Substitutions in a minibinder against a response regulator

The target is a response regulator from Betaproteobacteria, possibly a single domain of the protein.

Target sequence: MDIGPLNVLCIEDTESDFLLIERALRMAGLLGRCERVESSEALNAALLQSRWDLVLSDYAVPGMYFTDTLRRFLHHYPNLPLILVSGTIGEVKASVMVEVGAWDYVPKSRLRRLVPAVRRAIERAAAQAARRPAARETAPNPAGPRQR

Starting minibinder: DEERRELIEFLLRLLRGIFRAARRILDNFYKNSAYSGDYSGEQLAQAIRQIIDLLKDNSGEIRRVLERIAAA

Predicted starting complex, target first:
């Protein structure tokens, strides 16, 4: 399905990793806007000032705990896809994070998996948006992955 | 407090994820051992190491969440 272009927020402290992620999305024709944040303060500002279709988060960002980000998204942005993209987490721990509530996991060593994971997450978000409003009791969520 | 409720729900999700990961490790061990006929040795040692690593990898997160619940 044709799902672009997407506004993508990346929680990532490594600029070279961000550029690889950005390139993968751009080459797939998915990218509208892509921004990088590397602190909780910048994340807060980005979420308040803009609407996002997708968030990609590294696990190990200095000064941040991914589980805090994950808990926040579970309770306050339940319709905004959050994909874990990391090279430092083992696959077993990544599977635990997905069971907890991360929408998917993509290892940085296999970044070719990113685009399929994004497509699945956006399709899931669209399906959730079509459900009854009970799923919207949390804080406002700009997760509408496509313009409507 | 709503924060404490959110933290408890998150802890329950985390424990569920750890349990399911441990179950997958053991299920894979039994499956491989059934095909090979070997329920001991290196396959068992590998499964034990994986479970120990799973617990070690997540113990810090469990502790941190518990400390946050106590502080909330």

All structures and effects described here are computed by a prediction model, not measured, and real binding may differ.

1. E6K and R24K, both in the binder's first helix, are together expected to weaken binding. In the starting design, E6 hydrogen bonds to target H75 and H76, while R24 bonds to target S95 and forms a salt bridge with E99. The variant cannot be placed reliably on the target. Reversing the charge at 6 or losing arginine's branched tip at 24 could be responsible. The starting design remains the template, the best design so far and the basis for the next step.

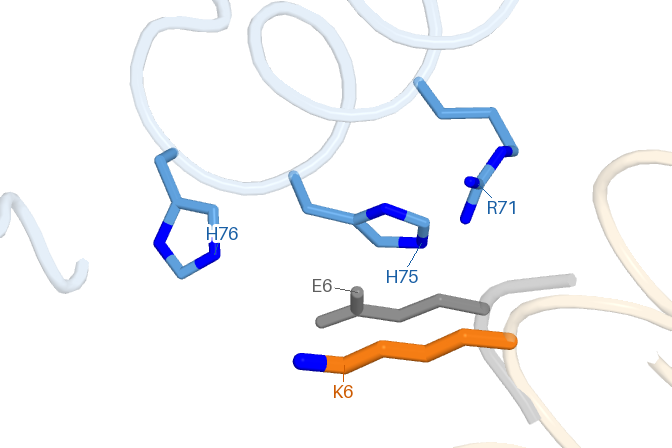
E6K is shown with target R71, H75 and H76; in the close-ups, the old side chain is gray, the new one orange and the target's residues blue. The close-ups each come from a single predicted structure, whose polar contacts are dashed; only those that persist from model to model count as bonds in the text.

2. The predicted outcome of D57E, in the second helix, is essentially no change in engagement of the target. Both residues make a hydrogen bond involving the backbone with target K93, and the longer glutamate also rests against that lysine. Binder E61 gains a salt bridge with K93 but loses its bond to target T67. These changes may offset each other, and the template keeps D57.

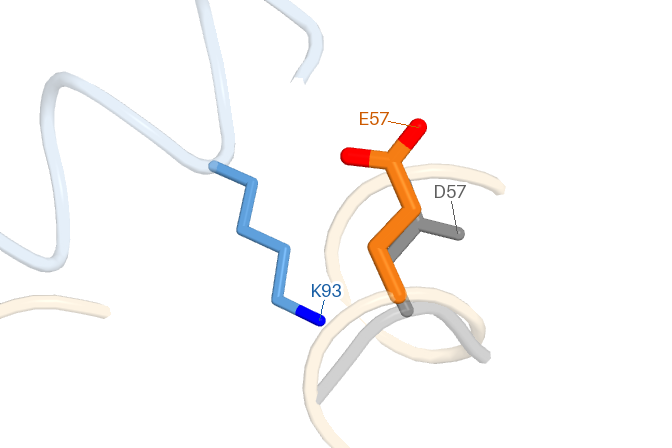
D57E is shown with target K93.

3. Here is what L7N and N58D do to this binder: they leave predicted affinity about the same. In the first helix, N7 replaces leucine's nonpolar contact with target R71 by a hydrogen bond. In the second, N58 only grazes target K93, V96 and M97, whereas D58 forms a salt bridge with K93. Exposed polar groups already interact well with water, which may explain why the new bonds bring no net gain. Neither substitution is kept.

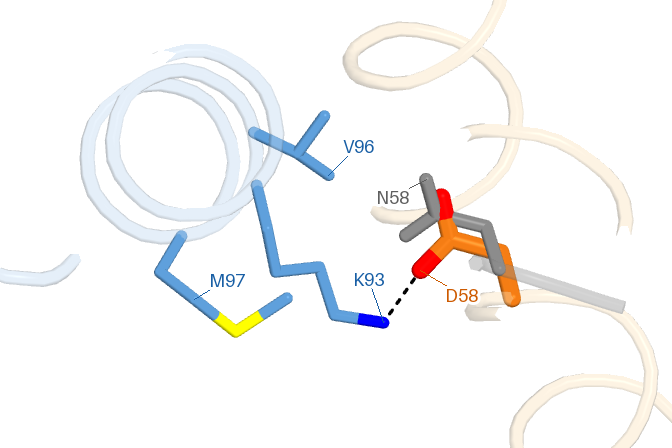
N58D is shown with target K93, V96 and M97.

4. Here G17E and L54Y are examined, and modelled binding is diminished by the pair. G17, in the first helix, lies just within reach of target V96 and E99, while L54, in the second, leans on target V92. No dependable complex emerges for the variant. Glutamate may crowd the space glycine leaves open and repel E99, or tyrosine may be too bulky beside V92. The template stands.

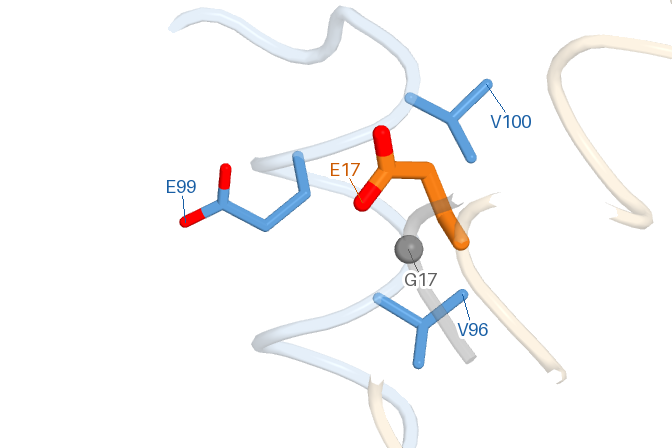
G17E is shown with target V96, E99 and V100.

5. The E6A variant is predicted to be less able to bind the target. Alanine gives up glutamate's hydrogen bonds to target H75 and H76 and hardly reaches H75, and binder E9 loses its own contact with H75. Since this substitution comes alone, it suggests that a long, hydrogen-bonding side chain helps secure this end of the first helix. E6 stays.

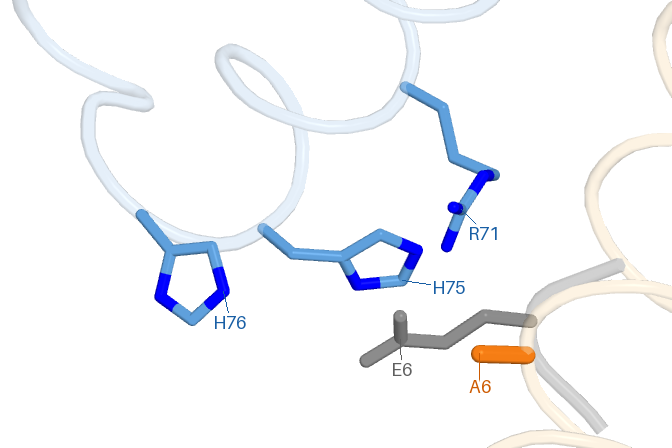
E6A is shown with target R71, H75 and H76.

6. Put simply, R13E and R20F make this binder stick less tightly in the model. Both lie in the first helix, where R13 lies across target L74 and V100 and bonds to the V100 backbone, and R20 pairs with target E99. The variant's position on the target is uncertain. Glutamate cannot donate arginine's hydrogen bond and phenylalanine cannot form a salt bridge, so either could be at fault. Both are discarded.

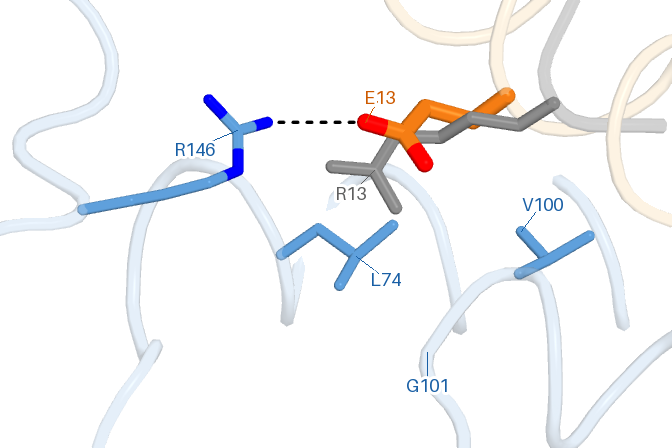
R13E is shown with target L74, V100, G101 and R146.

7. L14M and E61N are expected to leave binding much as it is. In the first helix, methionine preserves leucine's nonpolar contact with target V100. In the second, N61 still sits against target T67, but its hydrogen bond goes to Y59, in a target loop, instead of T67. Swapping similar contacts plausibly accounts for the even result, and the template is unchanged.

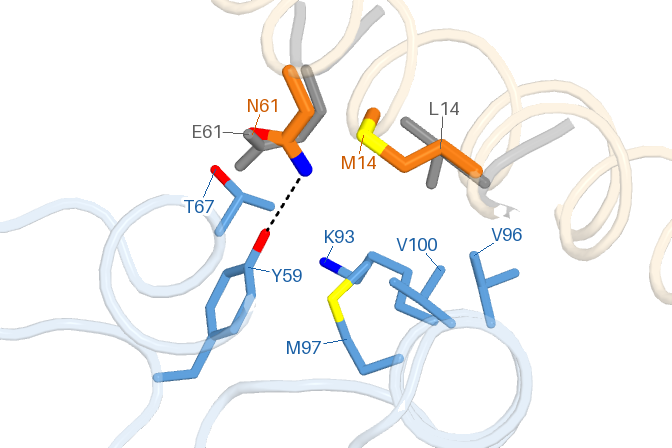
E61N and L14M are shown with target Y59, T67, K93, V96, M97 and V100.

8. The predicted outcome of R20K and D38G is improved engagement of the target. K20 retains arginine's close contact and salt bridge with target E99. Position 38, in a binder loop, has no lasting target contact as either residue. Binder E61 gains a salt bridge with target K93, but that also appears in step 2 without benefit, so the contacts do not readily explain the gain. Both substitutions enter the template.

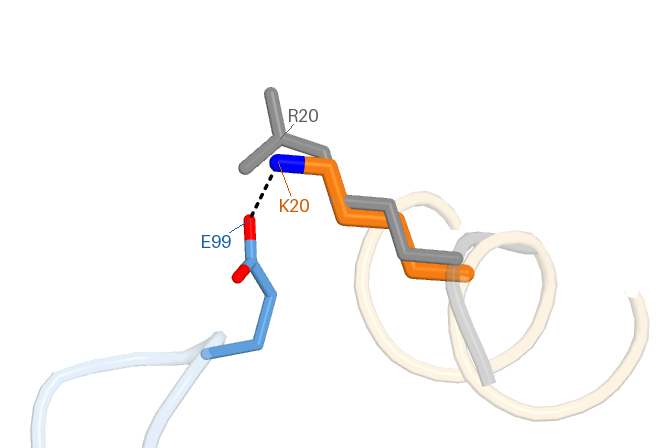
R20K is shown with target E99.

9. Here is what D57Y and E61R do to this binder: they sharply lower predicted affinity. In the template, both acidic residues of the second helix engage target K93, and E61 also touches T67 and now bonds to Y59. The model finds no convincing arrangement for the variant. Arginine would set a positive charge beside K93 and tyrosine would add bulk, though their effects cannot be separated. Neither is adopted.

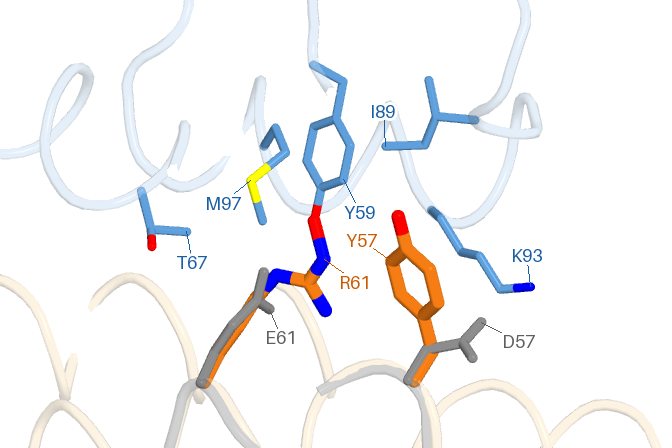
E61R and D57Y are shown with target Y59, T67, I89, K93 and M97.

10. Here F10Y and R13E are examined, and modelled binding is greatly diminished. F10, in the first helix, nestles among target T67, L70, R71, L74 and V100, with R13 alongside on L74 and V100. Again, the variant has no trustworthy placement. Tyrosine's hydroxyl may fit poorly in this largely nonpolar patch. R13E also features in the loss at step 6, making it a suspect, although it is not tested alone. The template is retained.

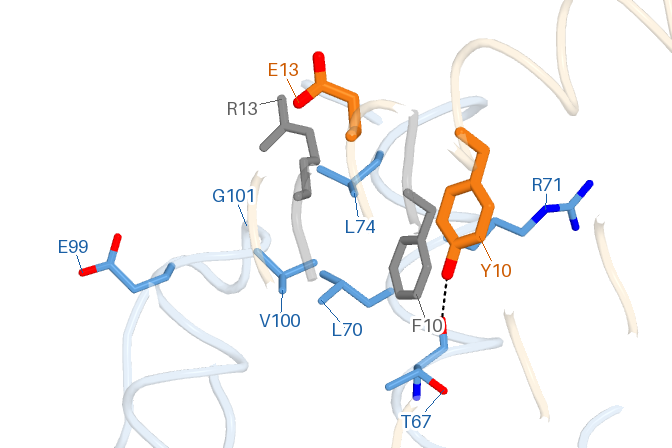
F10Y and R13E are shown with target T67, L70, R71, L74, E99, V100 and G101.

11. The E61D variant is predicted to be better able to bind the target. Aspartate keeps glutamate's hydrogen bond to target Y59, contact with T67 and salt bridge with K93, and binder N58 gains a hydrogen bond to K93. The shorter, less flexible side chain may hold that lysine where N58 can reach it. Here the gain belongs to a single substitution, and D61 joins the template.

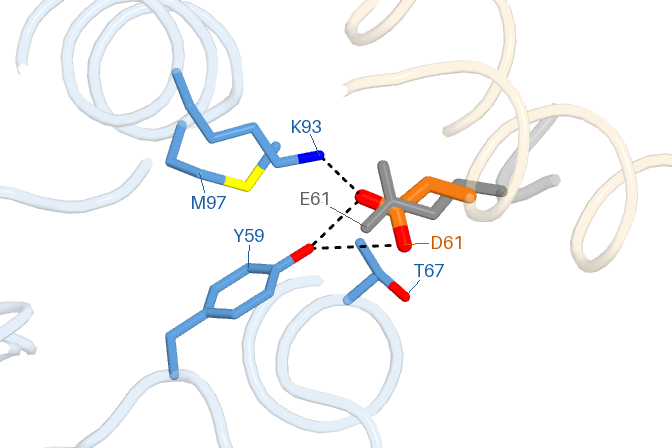
E61D is shown with target Y59, T67, K93 and M97.

12. Put simply, F10L and R13Y are predicted to make this binder stick less tightly. L10 reaches target T67 and R71 but loses the ring's contacts with L70, L74 and V100. Y13 still covers L74 and V100, without arginine's bond to the V100 backbone. Binder E6 and L14 settle against target R71 and T67 respectively, apparently without making up the difference. Either substitution could cause the loss, and the pair is set aside.

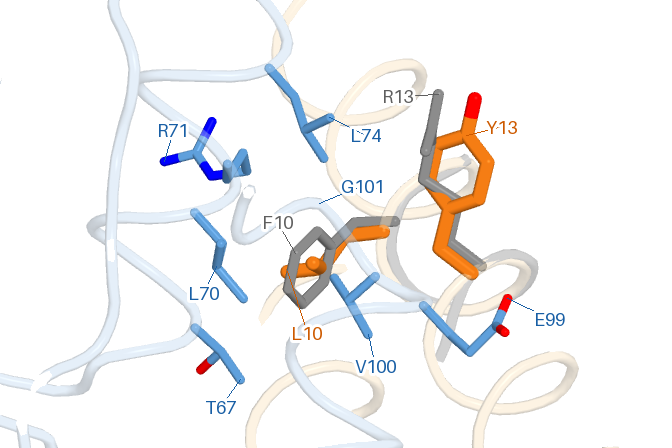
F10L and R13Y are shown with target T67, L70, R71, L74, E99, V100 and G101.

13. F10E is expected to weaken binding. Glutamate bonds to target T67 and forms a salt bridge with R71, but abandons the nonpolar patch. Binder E6 now touches R71 but loses a salt bridge with it, R13 loses its bond to the target V100 backbone, and D61 loses contact with T67. Binder R16 comes to rest on target E99. A charge at position 10 seems to disrupt more than it adds, so the template keeps F10.

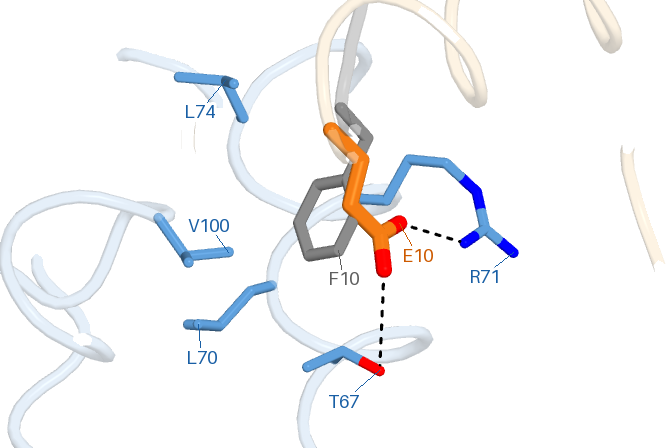
F10E is shown with target T67, L70, R71, L74 and V100.

14. The predicted outcome of F10L and K56R is improved engagement of the target. As in step 12, L10 touches only target T67 and R71, and binder E6 moves against R71. Position 56, in the second helix, makes no persistent target contact before or after. The contacts do not explain the gain, and neither substitution can claim it alone. The comparison does suggest that R13Y drives the loss in step 12 and that position 10 needs no aromatic ring. L10 and R56 are carried forward.

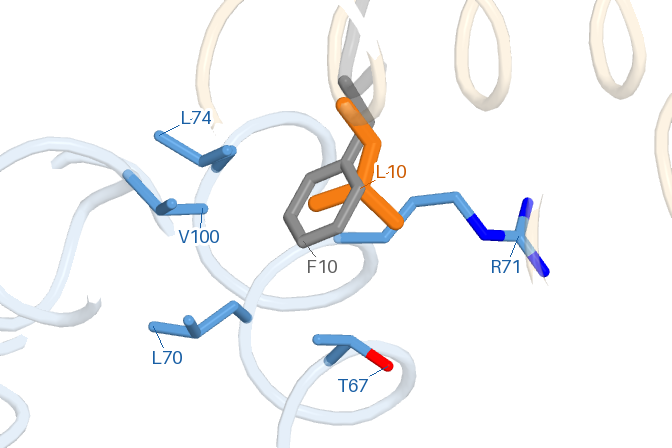
F10L is shown with target T67, L70, R71, L74 and V100.

15. Here is what G17I and R64M do to this binder: they greatly lower predicted affinity. R64, in the second helix, lies against target Y65, bonds to T67 and forms a salt bridge with D68. The variant cannot be positioned with any certainty. Methionine cannot replace those polar interactions, and isoleucine may crowd target V96 and E99, which G17 just brushes. As in step 4, a larger residue at 17 accompanies a loss without being isolated as its cause. Both are dropped.

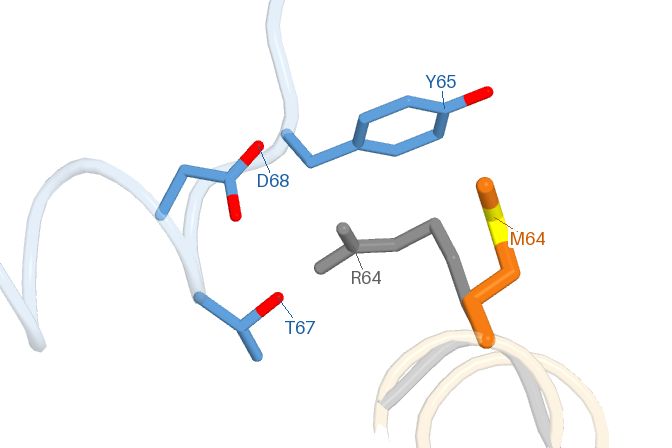
R64M is shown with target Y65, T67 and D68, with the variant laid onto the earlier design's pose.

16. Here R16N and N58E are examined, and modelled binding is diminished by them. Position 16, in the first helix, only skims target E99 either way, though asparagine removes a positive charge near it. E58 trades a hydrogen bond to target K93 for a salt bridge and rests against K93 and V96. These added contacts do not explain a loss. Another acid may be unwelcome near binder D57 and D61, or the charge of R16 may matter. The template keeps R16 and N58.

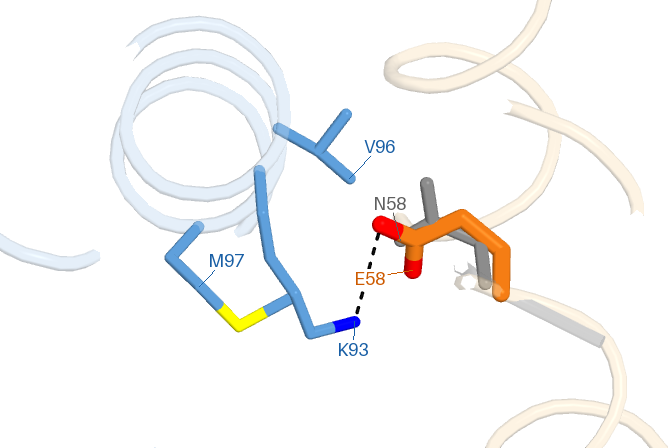
N58E is shown with target K93, V96 and M97.

17. The variant with Q50K and R68Q, both in the second helix, is predicted to be better able to bind the target. Position 50 has no regular target contact with either side chain. Binder R68 forms a salt bridge with target D68 but sits near the like charge of target R71. Glutamine keeps a hydrogen bond to D68 without that repulsion, while binder R64 loses its bond to target T67. Relief of repulsion is a plausible reason for the gain, though Q50K may contribute. Both are kept.

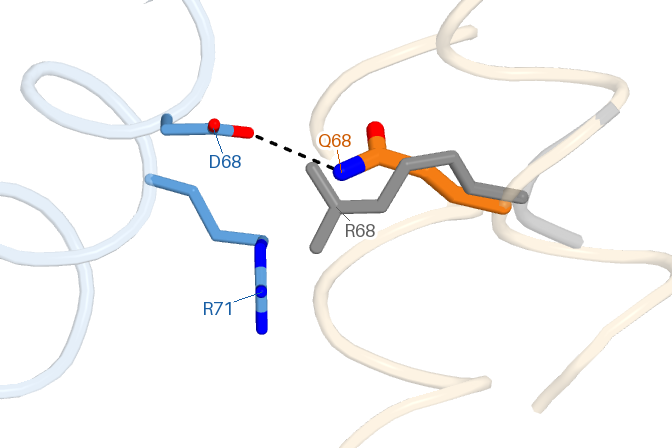
R68Q is shown with target D68 and R71.

This last template is the best design overall. It carries F10L, R20K, D38G, Q50K, K56R, E61D and R68Q, has a confidently modelled interface, and is predicted to bind far better than the starting design.

Final minibinder: DEERRELIELLLRLLRGIFKAARRILDNFYKNSAYSGGYSGEQLAQAIRKIIDLLRDNSGDIRRVLEQIAAA

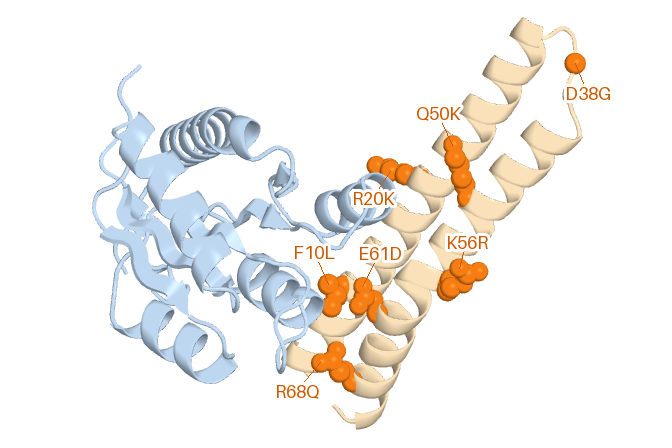
The whole final complex is shown with the target in pale blue, the binder in pale orange and the side chains that differ from the start as orange spheres.

Along the binder's first helix, the predictions favor a nonpolar center with polar residues at either end. Position 10 suits leucine or phenylalanine against target T67 and R71, and position 14 suits leucine or methionine against V100, with binder I18 touching target V96. Binder E6 engages target R71, H75 and H76, supported by binder L7 and E9. Arginine is favored at 13, where it covers target L74 and V100 and bonds to the backbone. Binder R16 and K20 supply positive charge to target E99, and R24 bonds to target S95.

Along the second helix, they favor a short acid at 61 to link target Y59, T67 and K93, with binder D57 and N58 nearby. Arginine at 64 suits target Y65 and D68, and a neutral hydrogen-bonding residue at 68 suits the spot between target D68 and R71.

The clearest things to avoid are alanine at 6 and glutamate at 10. With less certainty, since these substitutions come in pairs, the predictions disfavor replacing R13 or R64, enlarging G17, and putting a positive charge at 61. An added salt bridge is not enough on its own to improve predicted binding.